Side-chain swaps in an antibody Fv against a putative pterin-4-alpha-carbinolamine dehydratase

Target, from Alkaliphilus metalliredigens: MNNLAEKKCIPCSLGTPPLSSDEIKRYISQLHEEWKVINDHHLEREFKFKNFKEALSYTNVIGQLAEKEGHHPDMLLSWGKVKITLFTHKIDGLSESDFVFAAKVDKQQSE

Starting Fv: VH: QVQLVQSGAEVKKPGSSVKVSCKASGYSFTVHIISWVRQAPGQGLEWIGGIFPFNDDTNYNAKFQGRVTITVDKSTTTAYMELSSLRSEDTAVYFCARHSIVETPYQDQVWGQGTTVTVSS VL: DIQMTQSPSSLSASVGDRVTITCKASQSVDKYLAWYQQKPGKAPKFLIYAASNRASGVPDRFSGSGSGTDFTLTISSLQPEDFATYFCQQDYSDVYTFGQGTKLEIK

The site on this putative dehydratase has three parts. A strand and the loop after it carry Phe47, Lys48, Phe49 and Lys50; a helix presents Lys53, Glu54, Ser57, Tyr58, Asn60, Val61 and Gln64; and the chain ends in Gln108, Gln109, Ser110 and Glu111. In the starting design, VH Phe52, Phe54 and Ile101 lie against the helix, and VH Val31 spans target Val61 and Gln108. CDR-H3 meets the strand through a main-chain hydrogen bond between VH Glu103 and target Lys48, while VL Tyr32 and Asp91 hold target Lys50.

All structures and binding effects described here are predicted by computation, and none is measured. Residues are numbered sequentially along each chain, not by an antibody scheme, and those of the binder are marked VH or VL. Each mutant is made from the best design so far, called the reference, and compared with it.

1. VH F54Y, in CDR-H2, gives a large predicted loss. The phenylalanine rests on target Asn60, Val61 and Gln64, whereas the tyrosine mutant cannot be placed on the target with confidence. The added hydroxyl may be hard to accommodate against the helix, but there are no reliable new contacts to show why. The starting design remains the reference.

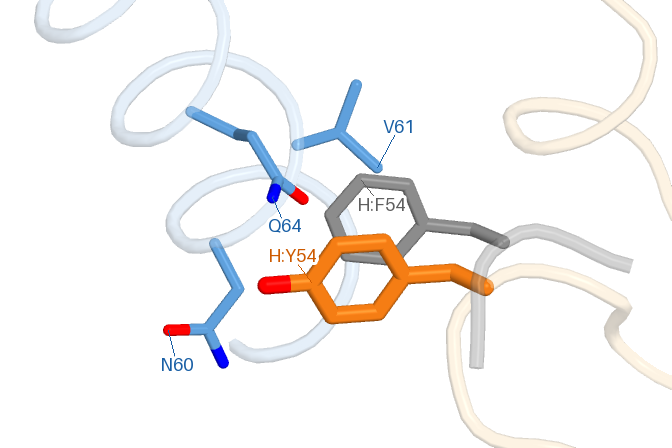
VH F54Y, with the old side chain in gray, the new one in orange, and target Asn60, Val61 and Gln64 in blue. Each close-up shows one of several predicted models, with close polar atoms joined by dashes; the text goes by what most predictions agree on, which may be fewer bonds.

2. The mutant combining VH H32T, I101V and T104W ranks worse and is set aside. In CDR-H1, VH His32 grazes target Gln108 and Gln109, while threonine makes no lasting contact. In CDR-H3, VH Ile101 covers target Glu54, Ser57 and Tyr58, but the shorter valine keeps only Glu54. VH Trp104, replacing a threonine that hardly meets the target, lies on target Phe49 and Lys50 and takes over the main-chain bond to Lys48 from VH Glu103. The pose shifts, bringing VH Tyr27 and Thr30 to target Gln108 while VH Phe52 leaves Val61 and VL Tyr32 leaves Lys50. Poorer coverage of the helix is a plausible cause, although no single swap can be blamed.

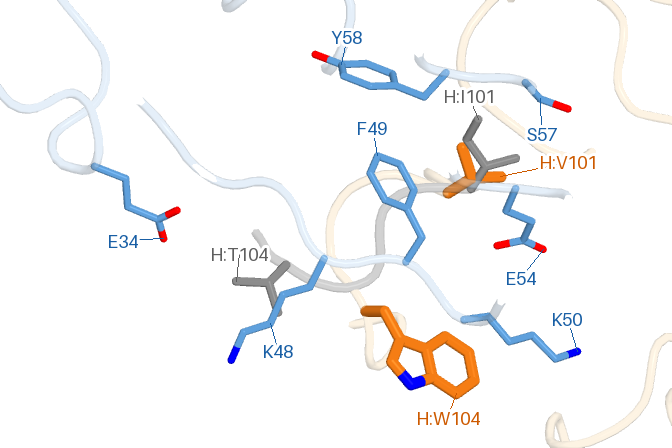
VH I101V and T104W with target Glu34, Lys48, Phe49, Lys50, Glu54, Ser57 and Tyr58.

3. VH H32F with T104P gives a large predicted gain. Where the histidine only skims target Gln108 and Gln109, VH Phe32 settles against Gln109. VH Pro104 has no persistent contact, giving up the threonine's faint approach to target Glu34, Phe47 and Lys48. A phenyl ring offers a broad face to a glutamine side chain, and proline may steady CDR-H3 by restricting its backbone. Either or both could account for the result. Both swaps are carried into the new reference.

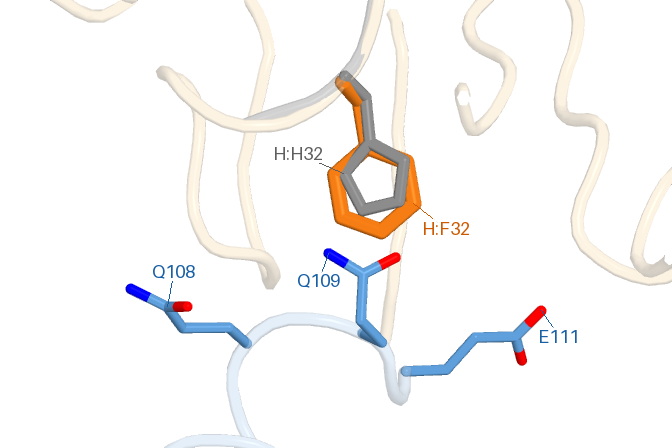
VH H32F with target Gln108, Gln109 and Glu111.

4. Together, VH N55D, VH Q107R and VL Y92S leave the ranking about level. VH residue 55 brushes target Ser57 as either asparagine or aspartate, and the other two positions have no stable contact in the reference or the mutant. Elsewhere, VH Arg98 gains a salt bridge to target Glu111, while VL Tyr32 and Asp91 release target Lys50. These changes may offset each other. None of the swaps is kept.

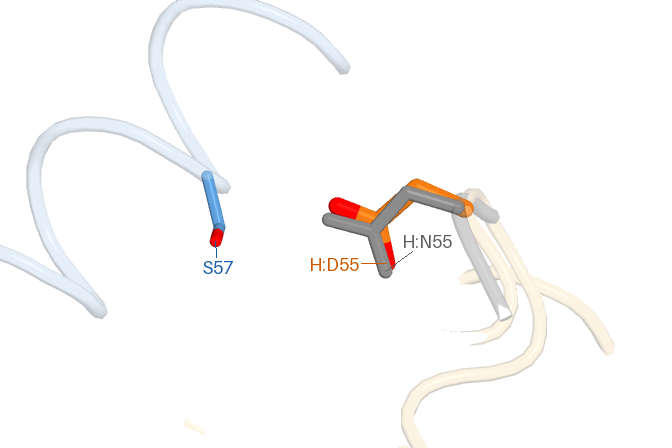
VH N55D beside target Ser57.

5. With VL Y96D, in CDR-L3, the design ranks slightly better. The tyrosine forms a hydrogen bond to target Lys50, and the aspartate has no consistent partner on the target, so the contacts do not explain the result. A negative charge near a lysine-rich loop might help at a distance, but that is conjecture. This mutant becomes the reference.

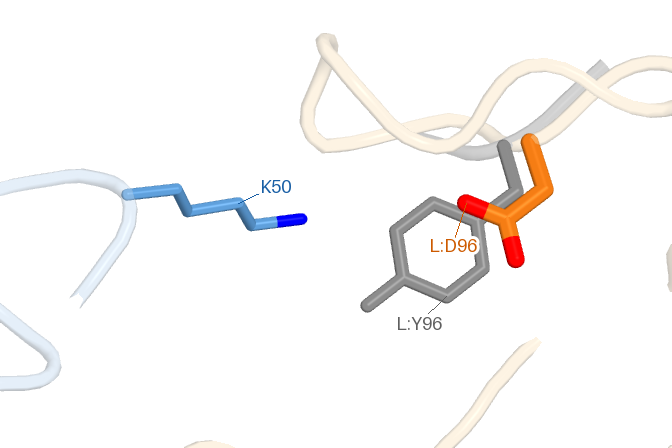
VL Y96D beside target Lys50.

6. VH E103W makes no appreciable difference to the ranking. Tryptophan, like glutamate, lies against target Lys48 and keeps the main-chain bond to it, though contact with target Phe49 lapses. New links join VH Ser28 to target Glu111, VL Ser93 to target Lys50 and VL Asp94 to target Lys53, without a net predicted benefit. Tolerance of such different side chains suggests that this position works mainly through its backbone. The glutamate stays.

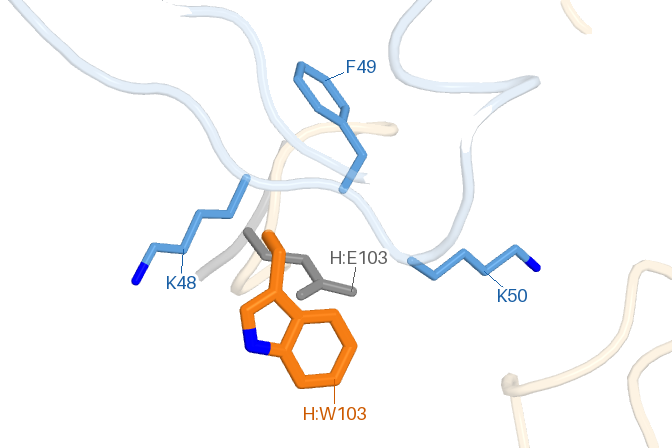
VH E103W with target Lys48, Phe49 and Lys50.

7. The CDR-H3 pair VH Y106K and Q107D ranks about the same as the reference. VH Tyr106 leans on target His32, a contact the lysine does not replace. VH Gln107, which in this reference bonds to the backbone of target Gln109, becomes an aspartate that just reaches Glu111. Meanwhile VH Arg98 pairs with target Glu111, and VH Val102 exchanges target Phe47 for Gln109. The old contacts appear dispensable or compensated, and the reference is unchanged.

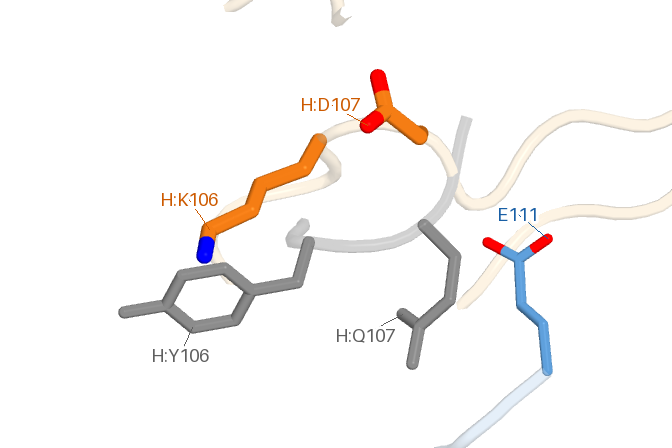
VH Y106K and Q107D near target Glu111, with the old binder laid onto the new pose.

8. VH F32L brings a large predicted loss. Leucine fails to maintain the ring's contact with target Gln109. VH Phe29 now meets target residues 109 to 111, but VH Val31 loses target Val61 and Gln108, and VH Val102 loses target Phe47. Since this swap is made alone, it indicates that hydrophobicity is not enough here. The flat phenyl ring probably both fits Gln109 and keeps the neighbouring valine seated. The phenylalanine is retained.

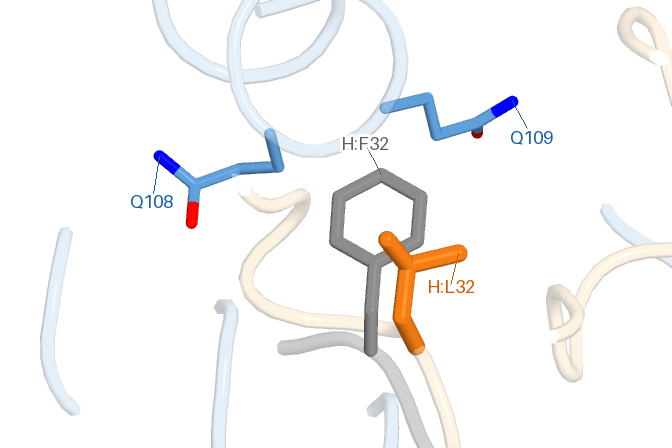
VH F32L with target Gln108 and Gln109.

9. For VH T30N, V31T and Y106K together, the result is a predicted loss. VH residue 30 has no regular contact in either form, and the lysine again gives up target His32. VH Thr31 stays on target Gln108 and adds a hydrogen bond to its backbone, but lacks the valine's contact with target Val61. VH Asn59 and Arg98 gain polar links to target Lys53 and Glu111 respectively, while VH Val102 leaves target Phe47. Y106K is tolerated in mutant 7, so suspicion falls on exchanging a methyl for a hydroxyl beside the nonpolar Val61, though that swap is not isolated. All three are dropped.

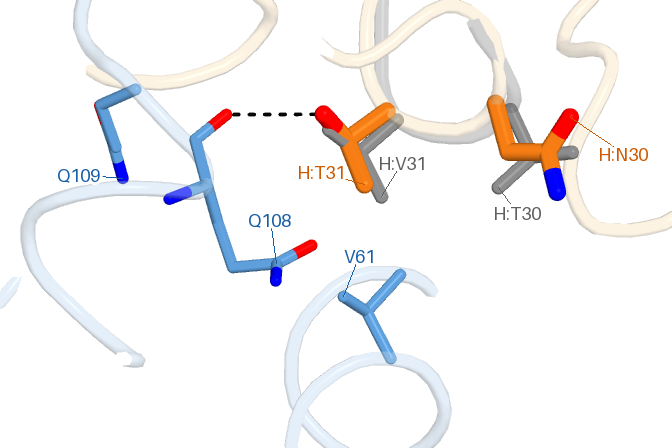
VH V31T and T30N with target Val61, Gln108 and Gln109.

10. The mutant combining VH Y106P, VH Q107R and VL D96Y ranks better. VH residue 106 leaves target His32 and, as proline, rests against Glu111. VH Arg107 loses the glutamine's bond to target Gln109 and only grazes Glu111, while the restored VL Tyr96 lightly touches target Lys50 and Glu54. In addition, VH Arg98 bridges to target Glu111, VH Val102 trades target Phe47 for Gln109, and the VL Ser93 backbone bonds to target Lys50. Those three changes also occur in mutants with no predicted gain, which hints that the proline helps shape CDR-H3 around the target's tail, but its share cannot be separated. All three swaps enter the reference, undoing the swap of mutant 5.

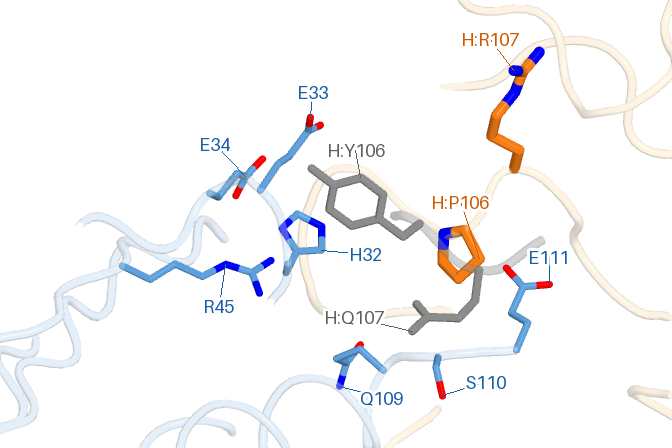
VH Y106P and Q107R with target His32, Glu33, Glu34, Arg45, Gln109, Ser110 and Glu111.

11. VH F54Y, made in this newer background, ranks far worse. The tyrosine keeps the phenylalanine's contacts with target Asn60, Val61 and Gln64, and even adds a hydrogen bond to the Asn60 backbone. However, VH Phe52 comes off target Val61, and VH Val2 and Arg98 lose target Glu111. Accommodating the hydroxyl seems to disturb the wider fit, and the new bond may not repay the cost of stripping water from it. As in mutant 1, the phenylalanine stays.

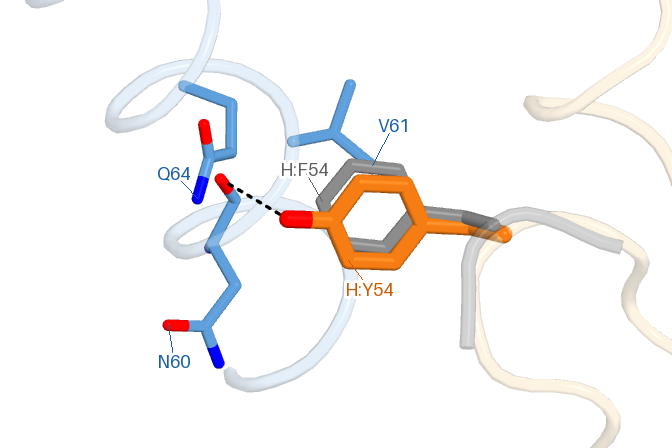
VH F54Y with target Asn60, Val61 and Gln64.

12. VH I101H produces a large predicted loss. In the reference, the isoleucine sits against target Phe49 and Glu54; with histidine, no dependable binding arrangement emerges and no new contacts can be read. A flat, polar ring is presumably a poor substitute for a branched hydrocarbon at this central position. The swap is discarded.

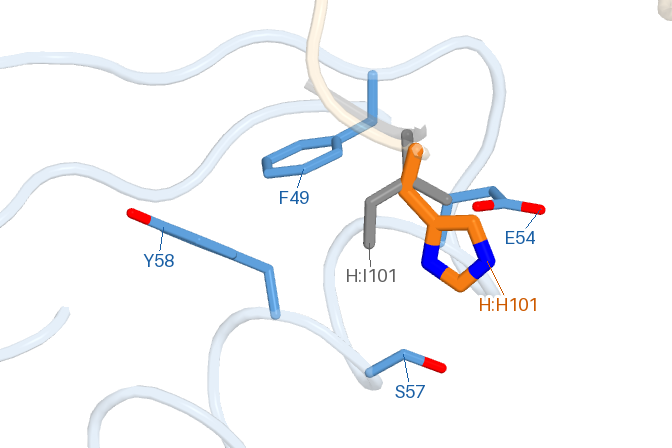
VH I101H with target Phe49, Glu54, Ser57 and Tyr58.

13. After VH Y27F, in CDR-H1, the ranking is essentially unchanged. The tyrosine scarcely reaches target Ser110, and the phenylalanine has no sustained contact. Around target Glu111, VH Arg107 gains a salt bridge and a backbone hydrogen bond, VH Pro106 loses contact, and the like charge of VH Asp108 is no longer close. VH Glu103 also loses its bond to the backbone of target Lys50. The hydroxyl seems to matter little, and the reference stands.

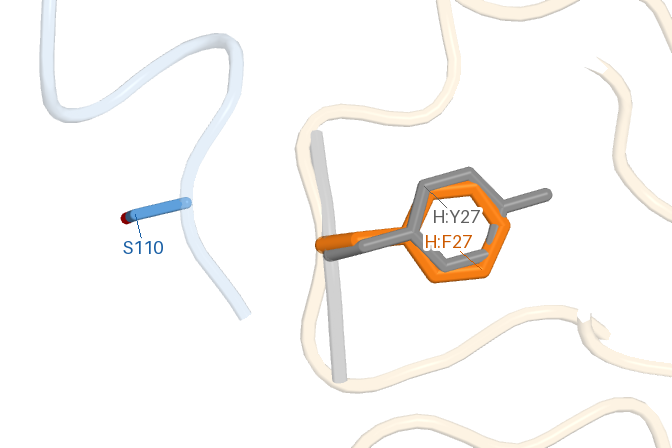
VH Y27F beside target Ser110.

14. With VH N59V, VH R98Y and VL Y92F, the design ranks far worse. VH residue 59 remains at the fringe of target Lys53, and VL residue 92 at the fringe of target Lys50, now also brushing Asn51. VH Tyr98 replaces the arginine's salt bridge to target Glu111 with a hydrogen bond. CDR-H1 contacts also change: VH Thr30 gains target Gln108 and VH Val31 gains Tyr58 and Gln109, but VH Ser28 loses Gln108 and VH Phe32 loses Gln109. VL Ser93 lets go of target Lys50. The missing charge pair and the disengaged phenyl ring are plausible causes, though the swaps are not tested separately. None is kept.

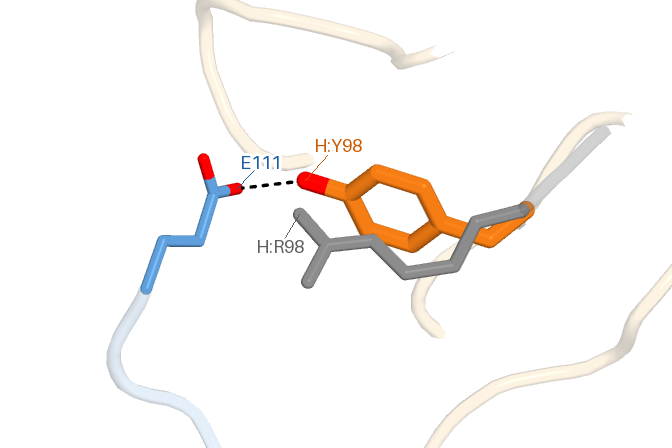
VH R98Y beside target Glu111.

The best design overall is mutant 10, which ranks far better than the start and has a confidently predicted interface. It carries VH H32F, T104P, Y106P and Q107R, with VL back at its starting sequence.

Final Fv: VH: QVQLVQSGAEVKKPGSSVKVSCKASGYSFTVFIISWVRQAPGQGLEWIGGIFPFNDDTNYNAKFQGRVTITVDKSTTTAYMELSSLRSEDTAVYFCARHSIVEPPPRDQVWGQGTTVTVSS VL: DIQMTQSPSSLSASVGDRVTITCKASQSVDKYLAWYQQKPGKAPKFLIYAASNRASGVPDRFSGSGSGTDFTLTISSLQPEDFATYFCQQDYSDVYTFGQGTKLEIK

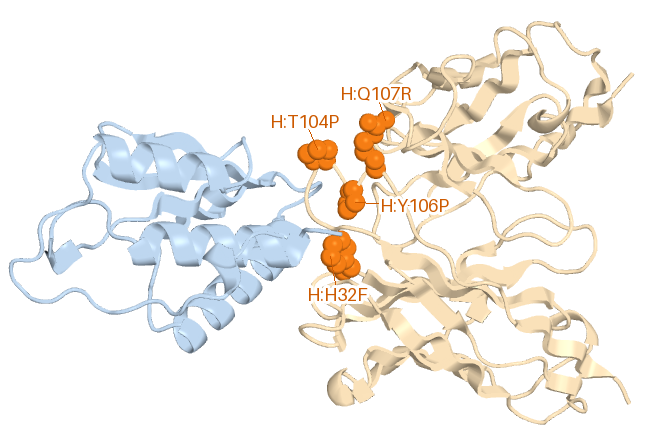
The final complex, with the target in pale blue, the binder in pale orange, and side chains that differ from the start as orange spheres.

Against this target, the predictions favor closely fitted nonpolar side chains along the helix and the glutamines near the C-terminus. The clearest preferences, each supported by a single swap, are phenylalanine over tyrosine at VH 54, phenylalanine over leucine at VH 32, and isoleucine over histidine at VH 101. VH Val31, Phe52 and Val102 complete this surface, on less direct evidence.

Around it, the modelled interface is polar. VH 103 supplies a main-chain bond to target Lys48 with either side chain tried. VL Tyr32 and the CDR-L3 backbone hold target Lys50, VH Asp57 and VL Asp94 pair with target Lys53, and VH Arg98 pairs with target Glu111. Prolines at VH 104 and 106 accompany predicted gains, though only alongside other swaps. The predictions argue against adding polar groups to the nonpolar surface or trimming its side chains, and against accepting a new hydrogen bond or salt bridge at the price of packing on target Val61 or Gln109.